Changing a nanobody against ribonuclease P protein

A phenylalanine on a helix is the most distinctive residue of this site on the ribonuclease P protein component from Bacillota. Beside it lie strands bearing valines and isoleucines, with lysines and arginines at the edge. The binder is a nanobody, numbered sequentially along its chain rather than by an antibody scheme. All structures and binding outcomes here are computed predictions, with no laboratory measurement behind them.

Target sequence: MEKKGRITKNSEYQQVFQHGKSVASRGLVLIMLKNNANGNRTGFITSKKIGNAVIRNRVKRLLRETYKMYAADLATGYDLVFVARRPAAGFDFKQAAAEMRRVLQRGGLFTV

Starting nanobody: EVQLVESGGGLVQAGGSLRLSCVASGIGSDLFFMAWYRQPPGNERDWVATIIDDLIYYADSVKGRFTVSRDNAKNTLYLQMNSLEPEDTATYYCWDLLNQIWGQGTLVTVSS

Predicted starting complex, target first:
Amino acid sequence: MEKKGRITKNSEYQQVFQHGKSVASRGLVLIMLKNNANGNRTGFITSKKIGNAVIRNRVKRLLRETYKMYAADLATGYDLVFVARRPAAGFDFKQAAAEMRRVLQRGGLFTV
Amino acid sequence: EVQLVESGGGLVQAGGSLRLSCVASGIGSDLFFMAWYRQPPGNERDWVATIIDDLIYYADSVKGRFTVSRDNAKNTLYLQMNSLEPEDTATYYCWDLLNQIWGQGTLVTVSS
Repeated sequence: MEKKGRITKNSEYQQVFQHGKSVASRGLVLIMLKNNANGNRTGFITSKKIGNAVIRNRVKRLLRETYKMYAADLATGYDLVFVARRPAAGFDFKQAAAEMRRVLQRGGLFTV
Repeated sequence: EVQLVESGGGLVQAGGSLRLSCVASGIGSDLFFMAWYRQPPGNERDWVATIIDDLIYYADSVKGRFTVSRDNAKNTLYLQMNSLEPEDTATYYCWDLLNQIWGQGTLVTVSS
């Protein structure tokens, strides 16, 4: 699978951190920065305090998959960075999807 | 409301060291997503470092010389500055991304 639509460079993450606007929920932080591209790019961050590597990879996968559920309904032209908070370690899929929807809604990203 | 108070600035000769503190207080102050910025005299604020939980990122100009740390028991963020240069002269600010609040700043002057 191609890695299109992913933030890959540290400098790009730092631009989002420095200049982006943030919204948060119990288990998730979203930072948003308008980009000069035609689509959205995403990044997913977990710290070691979330858990071991297995847990961190599971959380990243949940966030990626639940983002995909909503991606077609979003405004485009943003770099979007999602930071997992500790409650995310315990999310099942339905909980992750609800948290994802909540931060995307709070960010004003839904077009419909 | 969250409040941030920086301290530890002062006059130091080139090659010297200083440690800055940023004490957070108020409901909601947990230092999860924090940053250090600096504003040289007559210039815009520049990014110095970011800490997200246990992940730390540095600007290239300070990498290897500056170290961020946190003491959660004291609700305090630190910036250890070594091998200081005159170009490091600035007012240093801490910033809390989630609460969207800046400290008042602490002046660092590095003389040659």

At the start, the nanobody's Phe33, Ile52 and Tyr57 gather around target Phe17, while its Asp53 and Asp54 meet the target's Ser47, Lys48 and Lys49. Every change is in the nanobody, and each variant is built on and compared with the baseline, the best design so far.

1. What does Ile52Thr + Tyr57Asp + Leu97Val do? Result: Predicted binding is much weaker. In the baseline, Ile52 and Tyr57 of CDR2 both lie against target Phe17, and Leu97 of CDR3 touches target Ser22. The variant has no reliable pose, so its contacts are unknown. Putting polar groups beside an aromatic ring plausibly costs hydrophobic contact, though no single change can be blamed.

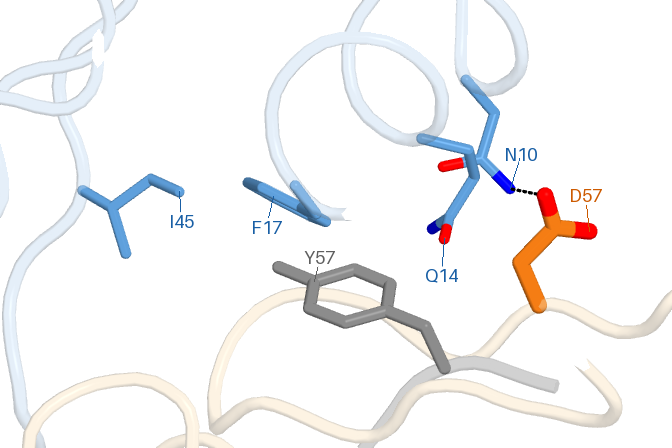
Tyr57Asp near target Gln14 and Phe17, with the old side chain gray, the new one orange and target residues blue. Here and below, any dashes link polar atoms that lie close in one sampled model; a bond that most other predictions lack is treated as absent in the text.

2. How does Phe33Tyr + Ile56Thr fare? Result: It comes out ahead in the prediction and becomes the baseline. Phe33 in CDR1 rested on target Phe17 and Ile31. Tyrosine keeps the Ile31 contact, reaches target Ser22 and hydrogen-bonds to the backbone of Phe17. Position 56 in CDR2 has no lasting contact either way, so the added hydroxyl at 33 is the likelier cause, though it is not tested alone.

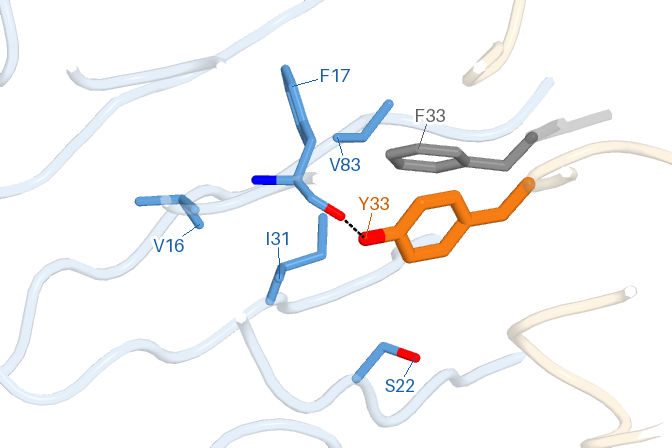
Phe33Tyr with target Phe17, Ser22 and Ile31.

3. What follows from Phe32Asn + Leu98Val + Gln100His? Result: Predicted binding is stronger, and all three changes are carried forward. In CDR3, His100 hydrogen-bonds to the side chain and backbone of target Ser22, where glutamine had no steady contact, and Val98 sits on target Ala24 and Arg85, where leucine touched Val29. In CDR1, Asn32 gives up phenylalanine's contacts with target Val29, Val83 and Arg85 and only grazes Lys49.

The pose shifts: the nanobody's Tyr33 moves onto Val83 and Arg85, and its framework Tyr37 takes over the bond to the target's Phe17 backbone. The gain may belong to this whole rearrangement.

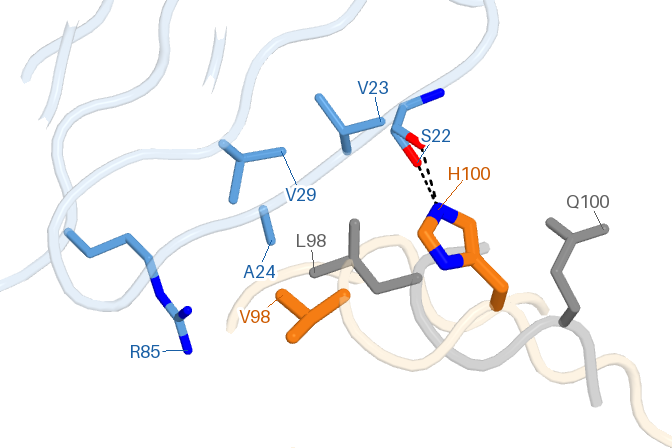
Leu98Val and Gln100His with target Ser22, Ala24, Val29 and Arg85.

4. Does Ile52Leu make a difference? Result: This variant comes out ahead in the prediction and is the new baseline. Leucine keeps isoleucine's contacts with target Phe17 and Val83 but loses Ile45. Elsewhere, the nanobody's Asp54 gains a hydrogen bond to target Ser47 and its Leu97 settles against Ser22. The two side chains are equally large and nonpolar, so moving the branch point may simply let the loops seat better.

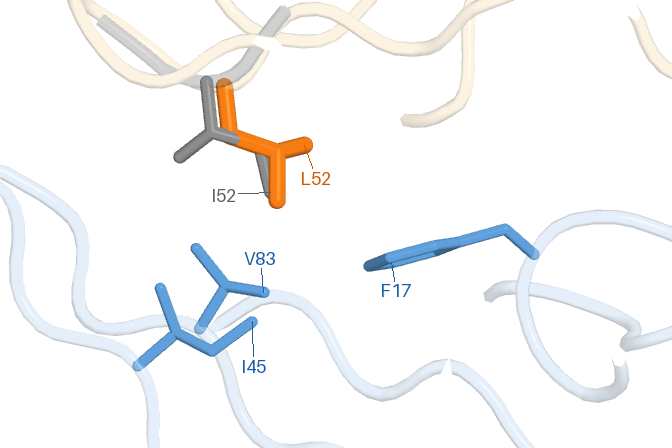
Ile52Leu with target Phe17, Ile45 and Val83.

5. What about Ser29Ala? Result: Predicted binding is essentially unchanged, and the baseline stays. Neither serine nor alanine at this CDR1 position keeps contact with the target, so the hydroxyl appears to contribute little.

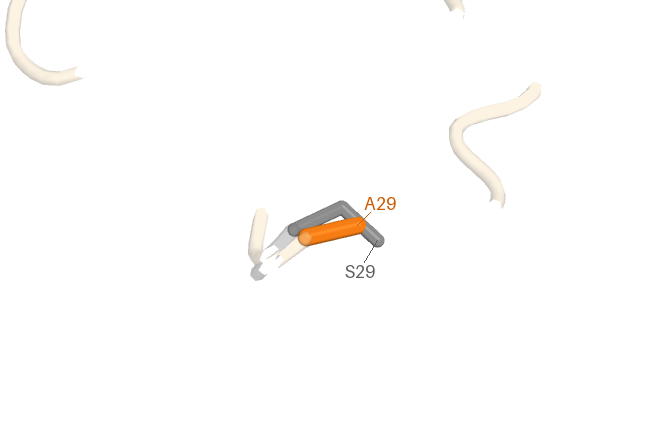
Ser29Ala, with no target residue near enough to draw.

6. How does Leu55Phe + Leu97Arg compare? Result: It falls far behind in the prediction. Phe55 in CDR2 extends leucine's contact with target Ser47 to Ile45 and Thr46. Arg97 still lies against target Ser22 and Ile31 and now bonds to the Phe17 backbone. However, the nanobody's Asp54 and Asp60 lose their hydrogen bonds to target Ser47 and Gln14. A positive charge beside nonpolar Ile31 may be costly, or the larger ring may displace CDR2. Added contacts need not mean a better design.

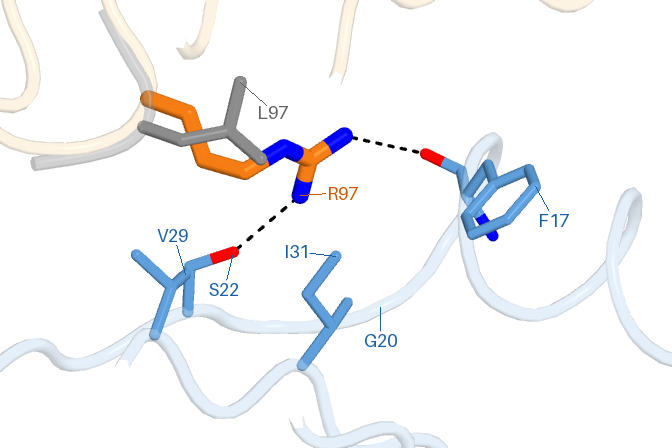
Leu97Arg with target Phe17, Ser22 and Ile31.

7. What happens with Thr50Arg + Asp54Gly? Result: Binding is predicted to be far weaker. In the baseline's CDR2, Thr50 only brushes target Phe17, while Asp54 bonds to target Ser47 and the Lys48 backbone. No dependable pose emerges for the variant. Arginine could crowd Phe17, and glycine removes a negative charge beside the target's lysines; either might account for the loss.

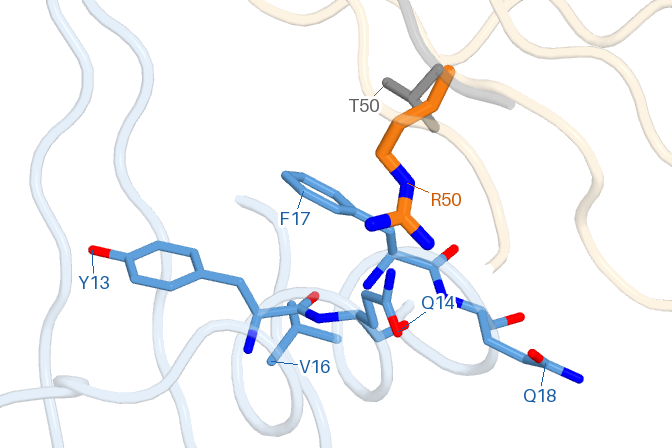
Thr50Arg near target Gln14, Phe17 and Gln18, with the variant laid onto the baseline's pose.

8. Where does Tyr57Leu + Tyr58His + Ala59Glu land? Result: The prediction puts it far behind. Leu57 still touches target Phe17, but without an aromatic ring. His58 loses the backbone hydrogen bond that tyrosine made to target Gln14, and Glu59 loses alanine's faint contact there. The nanobody's Asp54 also lets go of its bond to Ser47. Together these suggest that CDR2 sits less well along the target helix.

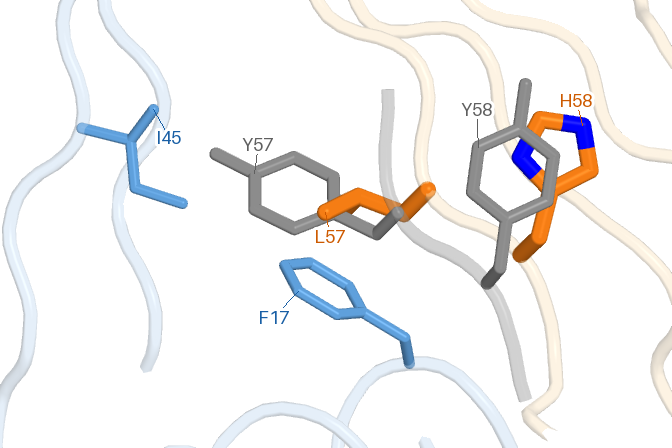
Tyr57Leu and Tyr58His with target Phe17 and Ile45.

9. What is the effect of Asp53Tyr? Result: Predicted binding is weaker. Tyrosine keeps this CDR2 position against target Ser47 and Lys49, but trades aspartate's hydrogen bond to Ser47 for one to the Arg86 backbone. The nanobody's Leu52 also comes off target Phe17. This single change suggests that a small acidic group suits the lysine-rich edge better than a bulky neutral ring.

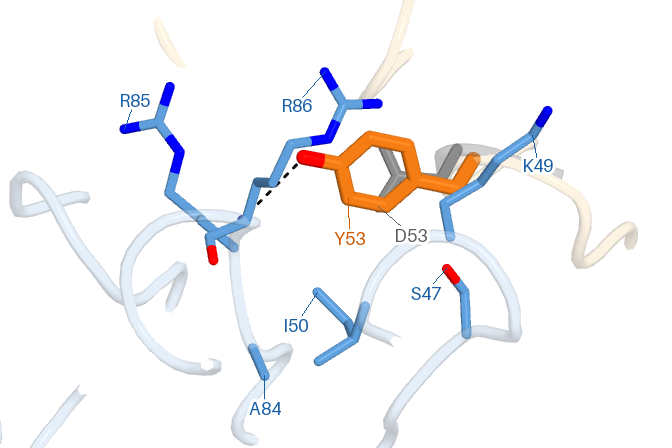
Asp53Tyr with target Ser47, Lys49 and Arg86.

10. How does Leu52Met + Leu55Ile + Tyr57Ala do? Result: It comes out far behind in the prediction. Each new CDR2 residue keeps its predecessor's target partners: Phe17 and Val83 for Met52, Ser47 for Ile55, and Phe17 for Ala57. Yet the nanobody's Tyr37, Asp54 and Asp60 lose their bonds to the target's Phe17 backbone, Ser47 and Gln14. Alanine offers much less surface than tyrosine, which could loosen the fit, but the other changes may contribute.

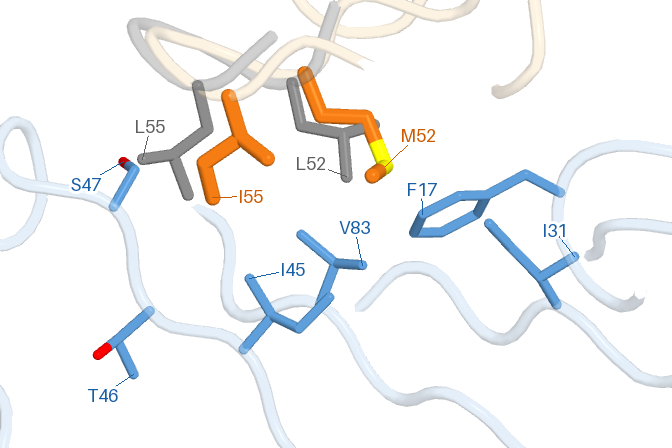
Leu52Met and Leu55Ile with target Phe17, Ser47 and Val83.

11. Does Asn99Arg matter? Result: The prediction is about level, so the change is not kept. This CDR3 position has no sustained target contact with either side chain, which probably explains why the added charge has little effect.

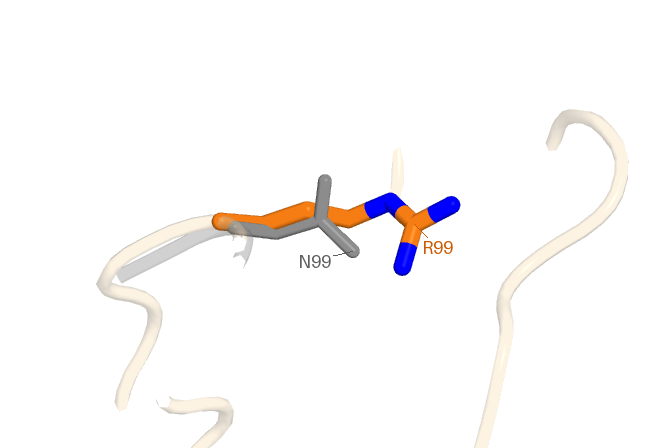
Asn99Arg, with no target residue within drawing range.

12. What comes of Asp54Gln + Val98Asp? Result: Predicted binding is much weaker. The variant cannot be placed with confidence. Glutamine removes the negative charge beside target Lys48, while aspartate puts a charge where valine lay against target Ala24 and Arg85. Although arginine could pair with an acid, this spot may prefer a nonpolar group. The two effects cannot be separated.

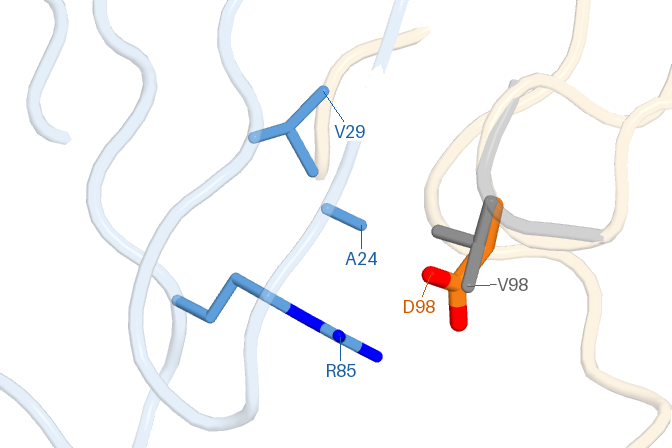
Val98Asp near target Ala24, Val29 and Arg85, with the variant overlaid on the baseline's pose.

13. And Leu97Tyr? Result: Predicted binding stays about the same, and leucine is retained. Tyrosine preserves both the backbone hydrogen bond to target Ser22 and the contacts with Ser22 and Ile31. The nanobody's framework gains backbone bonds to target Gln18, while its Tyr58 loses the bond to Gln14. Position 97 appears to have room for a ring, so bulk alone is unlikely to explain variant 6.

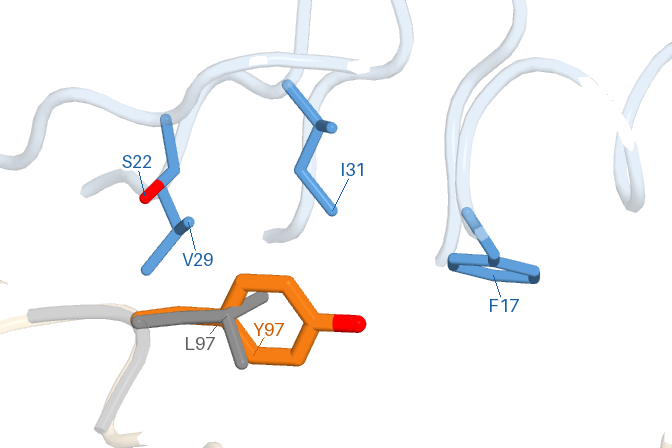
Leu97Tyr with target Phe17, Ser22 and Ile31.

14. What does Asp54Glu + Leu97Ile + His100Lys give? Result: It draws roughly level in the prediction and is not adopted. Glu54 keeps the negative charge and the bond to the target's Lys48 backbone, though not the bond to Ser47. Ile97 and Lys100 retain the backbone-mediated bonds to target Ser22 but lose other contacts, while the nanobody's Asn32 gains a bond to Lys49. Losing the Ser47 bond is thus tolerable here, and may not by itself explain earlier setbacks.

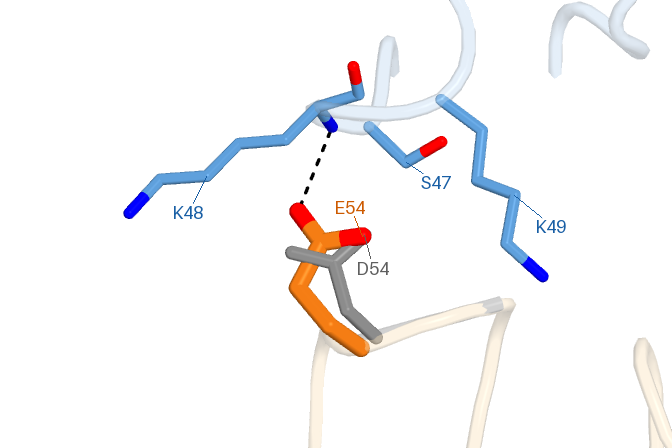
Asp54Glu with target Ser47, Lys48 and Lys49.

15. How about Tyr33Trp + Leu97Asn? Result: Binding is predicted to be far weaker. Baseline Tyr33 rests on target Val29, Val83 and Arg85, and Leu97 on Ser22 and Ile31. The variant yields no trustworthy pose. Tryptophan may be the wrong shape for its slot, and asparagine may be too polar for Ile31.

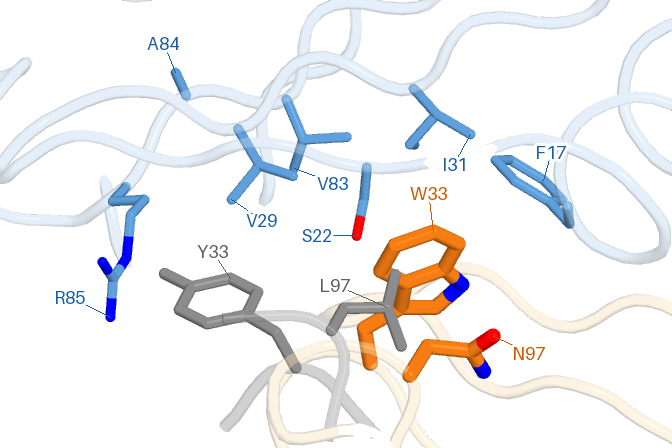
Tyr33Trp and Leu97Asn with target Val29, Ile31, Val83 and Arg85.

16. How does Tyr33Leu + Val98Leu + Asn99Lys turn out? Result: It trails far behind in the prediction. With no settled pose, only the former contacts offer clues: Tyr33 and Val98 both met target Arg85, while Asn99 had no steady partner. Arginine was tolerated at 99 and leucine occupied 98 in the earlier pose, so losing the ring at 33 is a reasonable but unproven suspect.

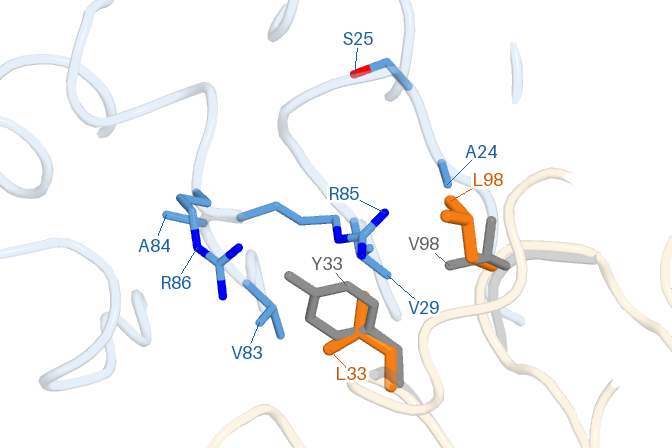
Tyr33Leu and Val98Leu with target Ala24, Val29, Val83 and Arg85.

17. What does Tyr33Asn + Tyr57Arg + Tyr58Ile bring? Result: Predicted binding is much weaker. The changes remove the rings lying on the target's valines and Phe17, and replace the residue whose backbone bonds to target Gln14. The pose becomes uncertain, plausibly because polar and charged groups now face those nonpolar surfaces.

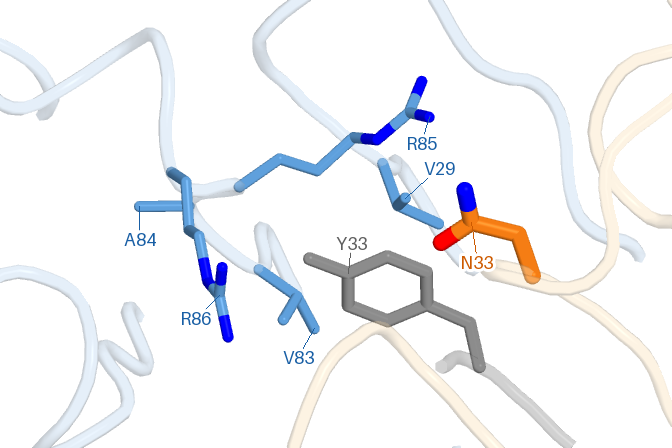
Tyr33Asn with target Val29, Val83 and Arg85.

The best design overall is variant 4, which carries Phe32Asn + Phe33Tyr + Ile52Leu + Ile56Thr + Leu98Val + Gln100His. It comes out far ahead of the start in the prediction, with a confidently modelled interface.

Final nanobody: EVQLVESGGGLVQAGGSLRLSCVASGIGSDLNYMAWYRQPPGNERDWVATILDDLTYYADSVKGRFTVSRDNAKNTLYLQMNSLEPEDTATYYCWDLVNHIWGQGTLVTVSS

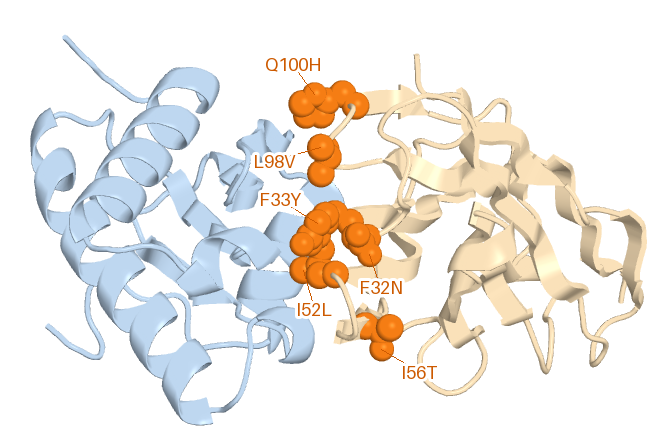
The whole final complex, with the target pale blue, the nanobody pale orange and side chains that differ from the start as orange spheres.

What does this target want from a binder? The predictions favor hydrophobic and aromatic cover for target Phe17, supplied by the nanobody's Trp47, Leu52 and Tyr57, with Tyr37 bonding to its backbone. At 52, leucine does better than isoleucine. On the target's strands they favor Tyr33 against Val29, Val83 and Arg85, a small nonpolar residue at 98, and leucine, isoleucine or tyrosine at 97.

Around that core, they favor acidic residues at nanobody positions 53 and 54, facing target Ser47 to Lys49, a hydrogen-bonding residue at 100 for target Ser22, and Tyr58 and Asp60 beside target Gln14. Nanobody positions 29 and 99 appear to matter little.

The predictions argue against replacing Tyr33 or Tyr57, removing the CDR2 acids, or putting strongly polar or charged groups at 97 or 98. Apart from Asp53Tyr, these warnings rest on changes made in combination, so each is tentative.